# Sequence changes in a minibinder against Ectocarpus QCR7

The target was ubiquinol cytochrome c reductase subunit QCR7 from Ectocarpus.

Target sequence: MARVLKKAGDFVLDVAATQYKRSMTRKLNAFGLKFDDLMIEEDPDVAEAVRRLTPEQQLARKRRQFRAFDISLKKTPLPDHIQAVQDPFEPYLQDIIKEVREERLERELLNQR

Starting binder sequence: EDEEEEEDEGRSRIFSRIRKLMRKVKKIKKSGDGSDESKEEKAEAVWNIRQLLVIIAVDDYDDEDEEATEAFEAAAAEVFEELEEVLEDD

A model of the two together, with the target as the first chain:
């Protein structure tokens, strides 16, 4: 009994994980976004990380975010041929955010007396 | 049950961030001196509100839970209307 229930549960989890990734890919591609675009400058560490990007990367991020806002207002997802060439999981910002946070923690420790 | 609580916390957290930024915009409009610094601070807050609305739209896109999606979109629509009113008076 327990072995059968565990295998059924594992199958459900595998289906759910696959479905989640497929769903997130579909959502990001519809708006022309990368996953890292969802980390926004409201967070000061994200704002600093974005400042560390090259000017080309900053402009590309801004253009993707502008386009996504327009899509959200008009409810008109990108055409299929544009969606097909997206790279939604390109990790261009996450590691920089981690560096910024580590530097802030180190600075805070050095300021302790 | 646990999934419903986690989903409610996610939605509540997004709208809490929007409310905080909206209060900031309203404070700047009410007590701002029209300086470039004041205008830039307001523009940054408005931009962040718009990006939070994009996150909502992405989360709701092609979602199978119609009831939760409808309530979420209604709340987002209220934010859109409130933001337009605040900016129109500028």
């Amino acid at each position: 009994m327990a072995r059968v229930l565990k295998k059924a549960g594992d199958f459900v989890l595998d289906v759910a994980a696959t479905q989640y990734k497929r769903s997130m890919t579909r959502k990001l591609n519809a708006f022309g976004l990368k996953f890292d675009d969802l980390m926004i400058e409201e967070d000061p560490d994200v704002a600093e990380a974005v400042r560390r990007l090259t000017p080309e990367q900053q402009l590309a991020r801004k253009r993707r975010q502008f386009r996504a806002f327009d899509i959200s207002l008009k409810k008109t997802p990108l055409p299929d041929h544009i969606q097909a060439v997206q790279d939604p999981f390109e990790p261009y910002l996450q590691d920089i955010i981690k560096e910024v946070r580590e530097e802030r923690l180190e600075r805070e420790l050095l300021n302790q007396r | 049950e646990d999934e419903e609580e986690e989903e409610d916390e996610g939605r509540s957290r997004i709208f809490s961030r929007i409310r905080k930024l909206m209060r900031k915009v309203k404070k700047i409009k009410k007590s701002g001196d029209g300086s470039d610094e004041s205008k830039e601070e307001k523009a940054e807050a408005v931009w962040n509100i718009r990006q939070l609305l994009v996150i909502i739209a992405v989360d709701d896109y092609d979602d199978e839970d119609e009831e939760a999606t409808e309530a979420f979109e209604a709340a987002a629509a209220e934010v859109f209307e409130e933001l337009e009113e605040v900016l129109e008076d500028d």

All structures and effects reported here are a structural model's predictions, plausible but untested by experiment.

Trial 1. R17E in binder helix 1 and L52I in helix 2 gave a much poorer predicted binder than the starting design, which remained the baseline. R17 had formed a salt bridge with E42 in a target loop, whereas E17 made no lasting contact. I52 lay against target I40 as leucine had. Binder K24 paired with target E42 instead, but binder N48 lost its hydrogen bond to that residue's backbone, and binder D62 its salt bridge with target R26. Charge reversal beside an acidic partner was a plausible cause, though neither change was tested alone.

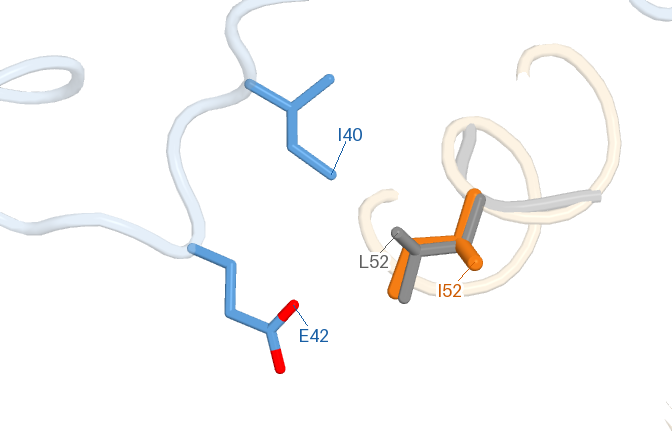
L52I near target I40 and E42, with the old side chain in gray, the new one in orange and target residues in blue. In every panel, a dashed line is a polar contact in that particular model; the description keeps to bonds found in a majority of the models.

Trial 2. With R17M and the helix 2 change Q51E, predicted binding was far weaker. Binder Q51 had rested against target I40 and Q65. The variant could not be placed reliably, so its contacts were unknown. Removing a positive charge and adding a negative one may both have been unfavorable near the target's acidic loop.

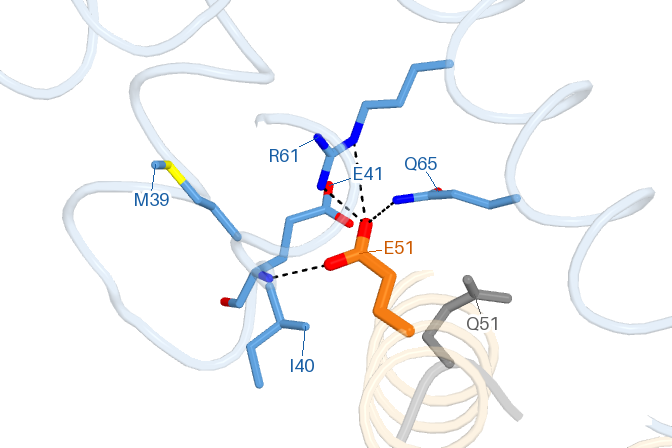
Q51E with target I40, E41, R61 and Q65.

Trial 3. L52E, combined with D62G in the binder loop after helix 2, weakened predicted binding. E52 still touched target I40 but brought a negative charge close to target E42, which lost its salt bridge to binder R17 and paired with binder K24. Glycine could not keep the salt bridge from D62 to target R26. Either disturbance could have contributed.

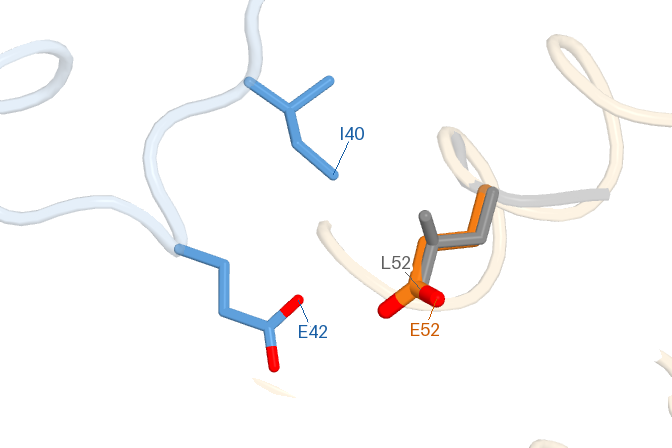
L52E beside target I40 and E42.

Trial 4. The helix 2 changes V54Y and V58E produced a much poorer predicted binder. V54 had sat against target A68 and F69, and V58 against target F31. The model found no dependable arrangement for the variant. A bulky ring and a charge were probably ill suited to these nonpolar contacts.

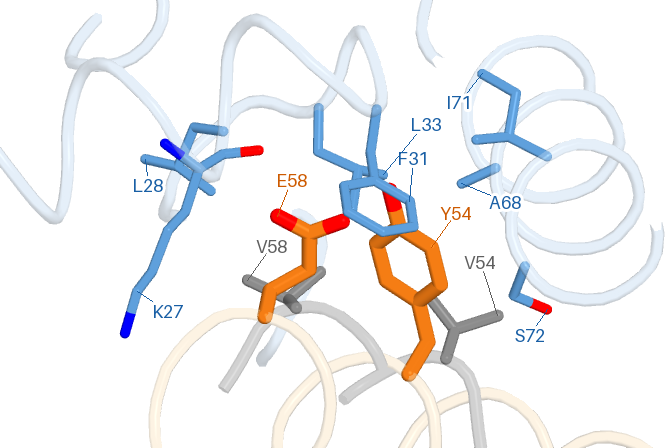
V54Y and V58E, overlaid on the earlier design's pose, with target F31, L33, A68 and S72.

Trial 5. R50F in helix 2 and Y61F in the following loop made predicted binding weaker. F50 extended arginine's contact with target F69 to Q65 and F66, while F61 kept tyrosine's contacts with target K27, A30, F31 and P77. Binder Q51 gained hydrogen bonds, but binder N48 lost its bond to the target E42 backbone and binder W47 left target Q65. The wider contact at position 50 may have displaced its neighbors.

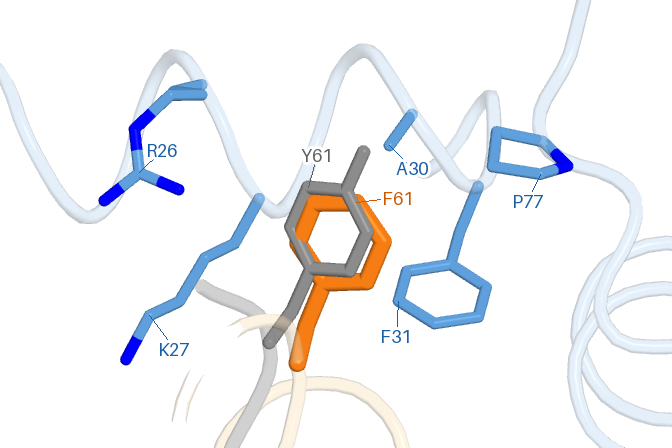
Y61F with target K27, A30, F31 and P77.

Trial 6. N48Q in helix 2 and F80E in helix 3 left predicted binding essentially unchanged, and the baseline was retained. Q48 still touched target E42 but no longer hydrogen bonded to its backbone. E80 only grazed target F69, whereas phenylalanine had lain against target F69 and L73. Neither the hydrogen bond nor the aromatic ring appeared essential.

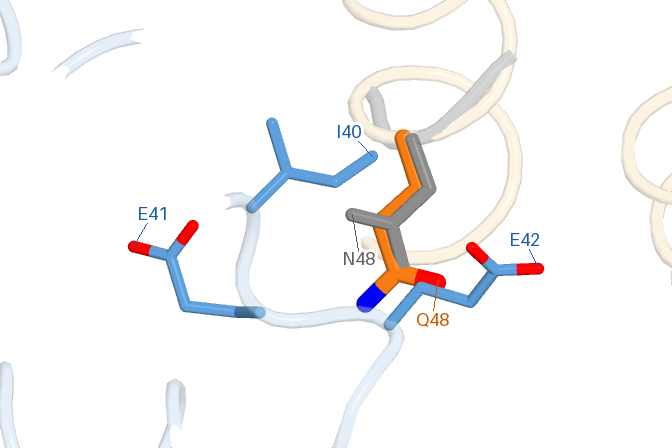
N48Q beside target I40, E41 and E42.

Trial 7. Y61F together with F80V gave a better predicted binder, which became the baseline. F61 preserved tyrosine's target contacts without the hydroxyl group. The smaller V80 kept its nonpolar contact with target L73 and gave up target F69. The contacts did not explain the gain. Since Y61F had also been in the weaker variant of trial 5, its companion change evidently mattered.

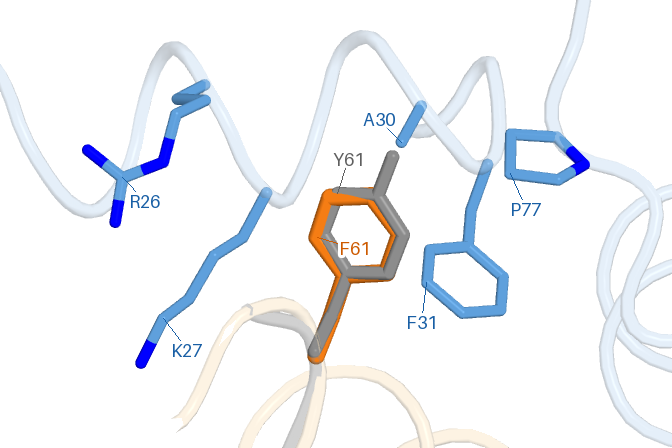
Y61F against target K27, A30, F31 and P77.

Trial 8. Predicted binding was weaker with D59F, at the end of helix 2, and F61S. F59 reached target M24 and L38 but lacked the backbone hydrogen bond that D59 had made to target K27. Serine only brushed target K27, leaving the rest of the ring's contacts unfilled. Position 61 probably needed a longer, less polar side chain, although D59F may have shared the cost.

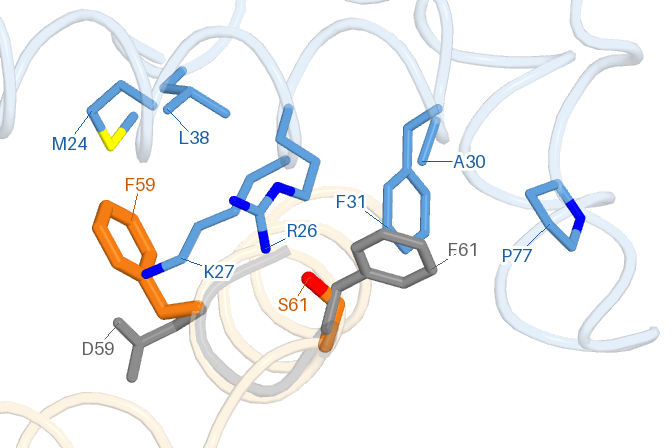
F61S and D59F with target M24, K27, A30, F31 and L38.

Trial 9. F61M and the helix 3 change E73D strengthened predicted binding, and both were carried into the baseline. M61 lay against target K27 and A30 without reaching F31 or P77. Binder residue 73 had only marginal contact with target K75 before and after. Binder V58 gained contact with target K27, while binder D59 lost its hydrogen bond there. Flexible methionine may have let this end of the helix settle differently, but the changes were not separated.

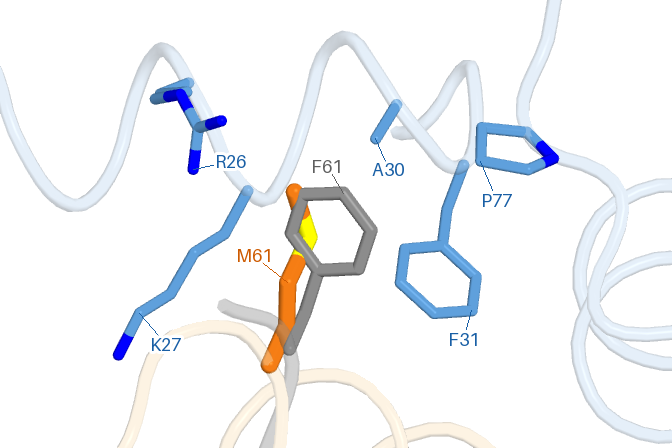
F61M with target K27, A30, F31 and P77.

Trial 10. V25I in helix 1 and V54L yielded a much poorer predicted binder. Position 25 made no stable target contact with either residue. L54 kept target A68, lost F69 and reached L33 and Q65. Binder W47 and Q51 formed hydrogen bonds to target E41, but binder A57 left target S72 and binder N48 lost its backbone bond to target E42. This rearrangement suggested that leucine was too large for the site.

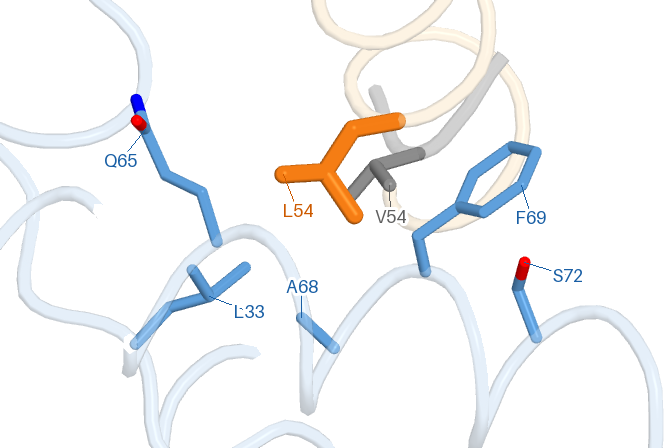
V54L among target L33, Q65, A68, F69 and S72.

Trial 11. Predicted binding fell with L21I in helix 1 and R50E. Binder residue 21 lost a faint contact with target E42, while E50 stayed against target F69. These small differences offered little explanation. Arginine may suit the aromatic ring of target F69 better than a carboxylate does.

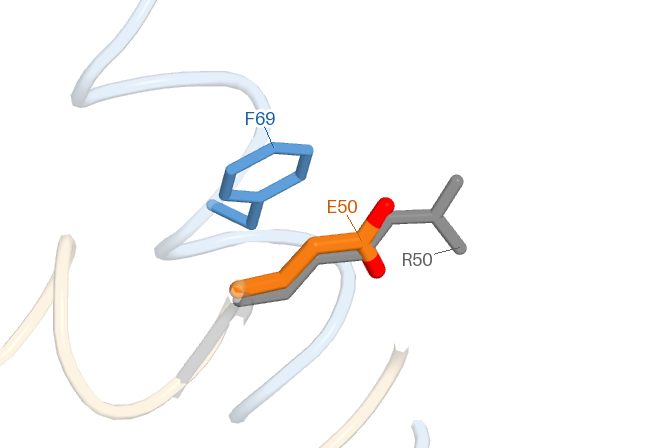
R50E beside target F69.

Trial 12. N48E with D62E made predicted binding much weaker. E48 lost the hydrogen bond to the backbone of target E42 and placed a like charge near that residue. E62 maintained the salt bridge with target R26. Because neutral Q48 had lost the same hydrogen bond without apparent penalty, the added charge was the likelier problem.

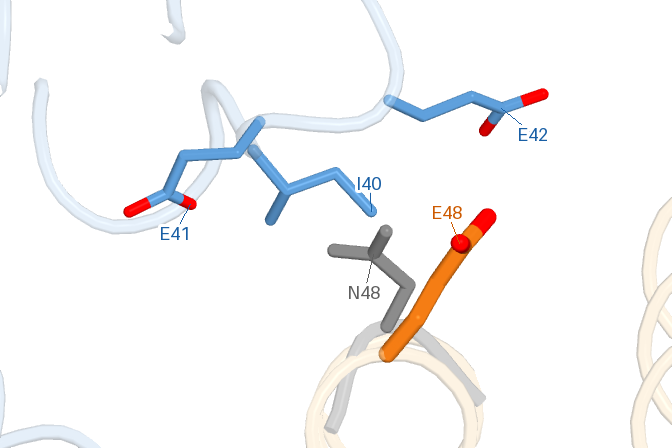
N48E with target I40, E41 and E42.

Trial 13. N48E paired with A76K in helix 3 was a far poorer predicted binder. Here E48 had no persistent target contact, consistent with avoidance of the acidic loop. K76 formed a hydrogen bond to the backbone of target S72, where alanine had made no steady contact, but this did not rescue the variant.

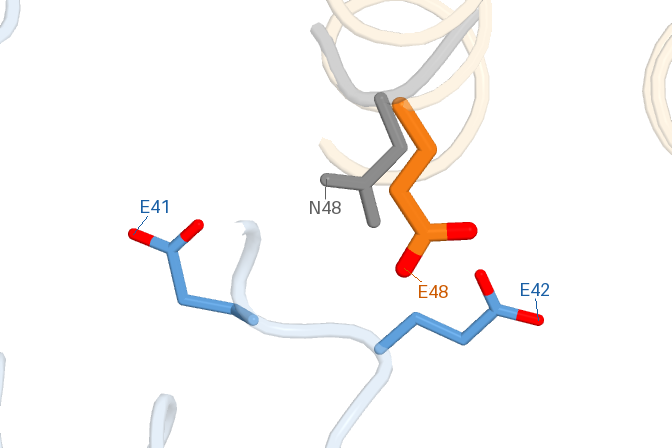
N48E near target E41 and E42.

Trial 14. I55L in helix 2 and D62E made no appreciable difference to predicted binding, so neither was kept. L55 lay against target L38 and I40, whereas isoleucine had only skimmed L38. E62 again paired with target R26. The apparent tolerance of D62E pointed further toward N48E as the liability in trial 12.

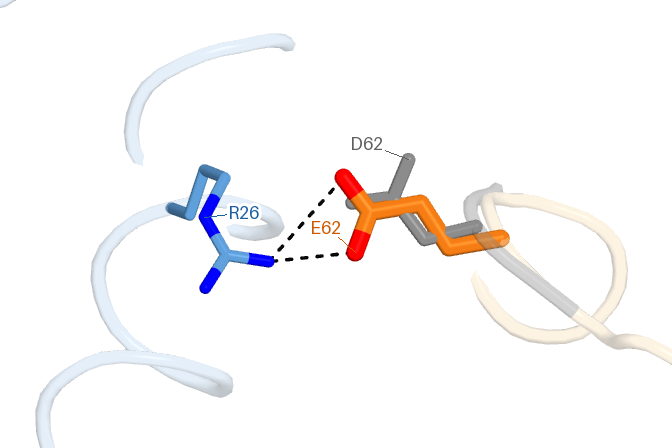
D62E with target R26.

Trial 15. N48E and M61Y resulted in weaker predicted binding. E48 touched target E42 without the backbone hydrogen bond. Y61 regained target F31 and P77, and binder D59 recovered its bond to target K27. The loss was smaller than in the earlier N48E variants, for reasons the contacts left unclear.

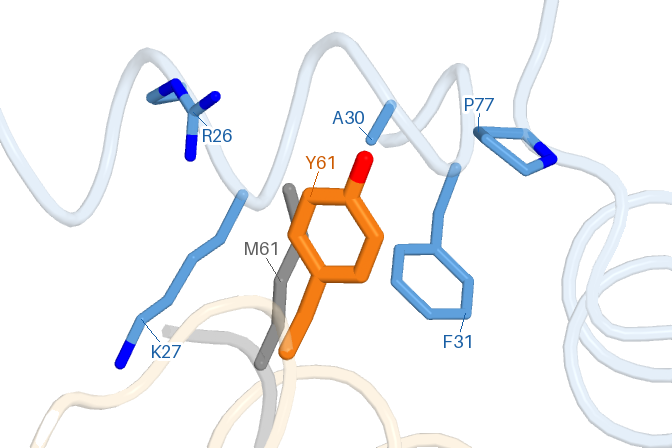
M61Y against target K27, A30, F31 and P77.

Trial 16. With V54I and V80Y, the design was a much poorer predicted binder. I54 added target Q65 to valine's contacts, and Y80 restored contact with target F69. Binder Q51 shifted from target Q65 to the backbone of target E41, much as in trial 10. Crowding at position 54 was again plausible, although the larger residue at 80 may have contributed.

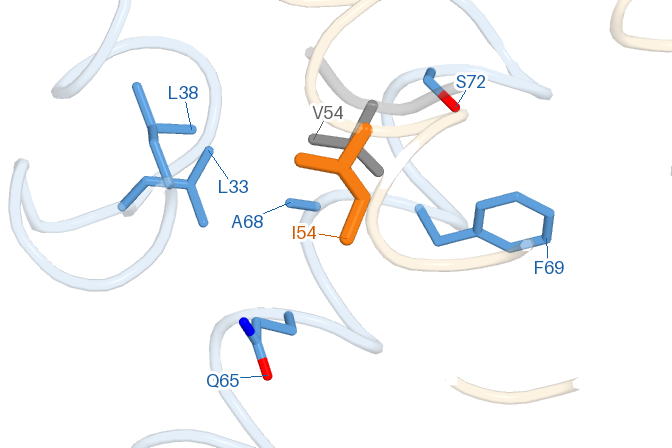
V54I among target L33, Q65, A68 and F69.

Trial 17. I55L with M61Y lowered predicted binding. L55 contacted target L38 and I40, Y61 reached target F31 and P77, and binder D59 again bonded to target K27. As I55L had appeared harmless in trial 14, tyrosine was the more probable cause, despite its broader contact.

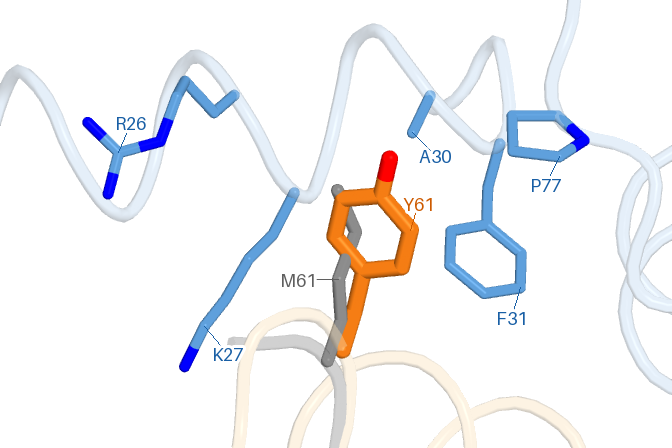
M61Y with target R26, K27, A30, F31 and P77.

The best design came from trial 9 and differed from the start by Y61M, E73D and F80V. It was a better predicted binder than the starting design, with a confidently modelled interface.

Final binder sequence: EDEEEEEDEGRSRIFSRIRKLMRKVKKIKKSGDGSDESKEEKAEAVWNIRQLLVIIAVDDMDDEDEEATEAFDAAAAEVVEELEEVLEDD

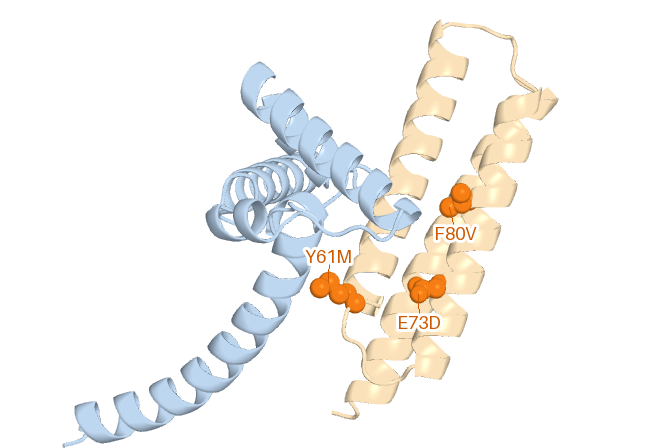
The final complex, with the target in pale blue, the binder in pale orange and side chains that differ from the start as orange spheres.

The predictions favored an interface carried by binder helix 2, with W47 against target K62, Q65 and F66, and R50 and L53 against target F69. Compact nonpolar residues suited the center: V54 on target A68 and F69, A57 on target F31 and S72, and V58 on target K27 and F31. Every variant that enlarged V54 was predicted to bind much more weakly, though each carried a second change.

Near the target's I40–E42 loop, the predictions favored positive R17, neutral amides at binder positions 48 and 51, and nonpolar L52. All variants adding an acid at these positions fared worse. At the other end, they favored an acidic residue at binder position 62 for target R26 and methionine at 61 over tyrosine or serine, with a small valine at 80 against target L73. Added bulk for the sake of wider contact brought no predicted benefit.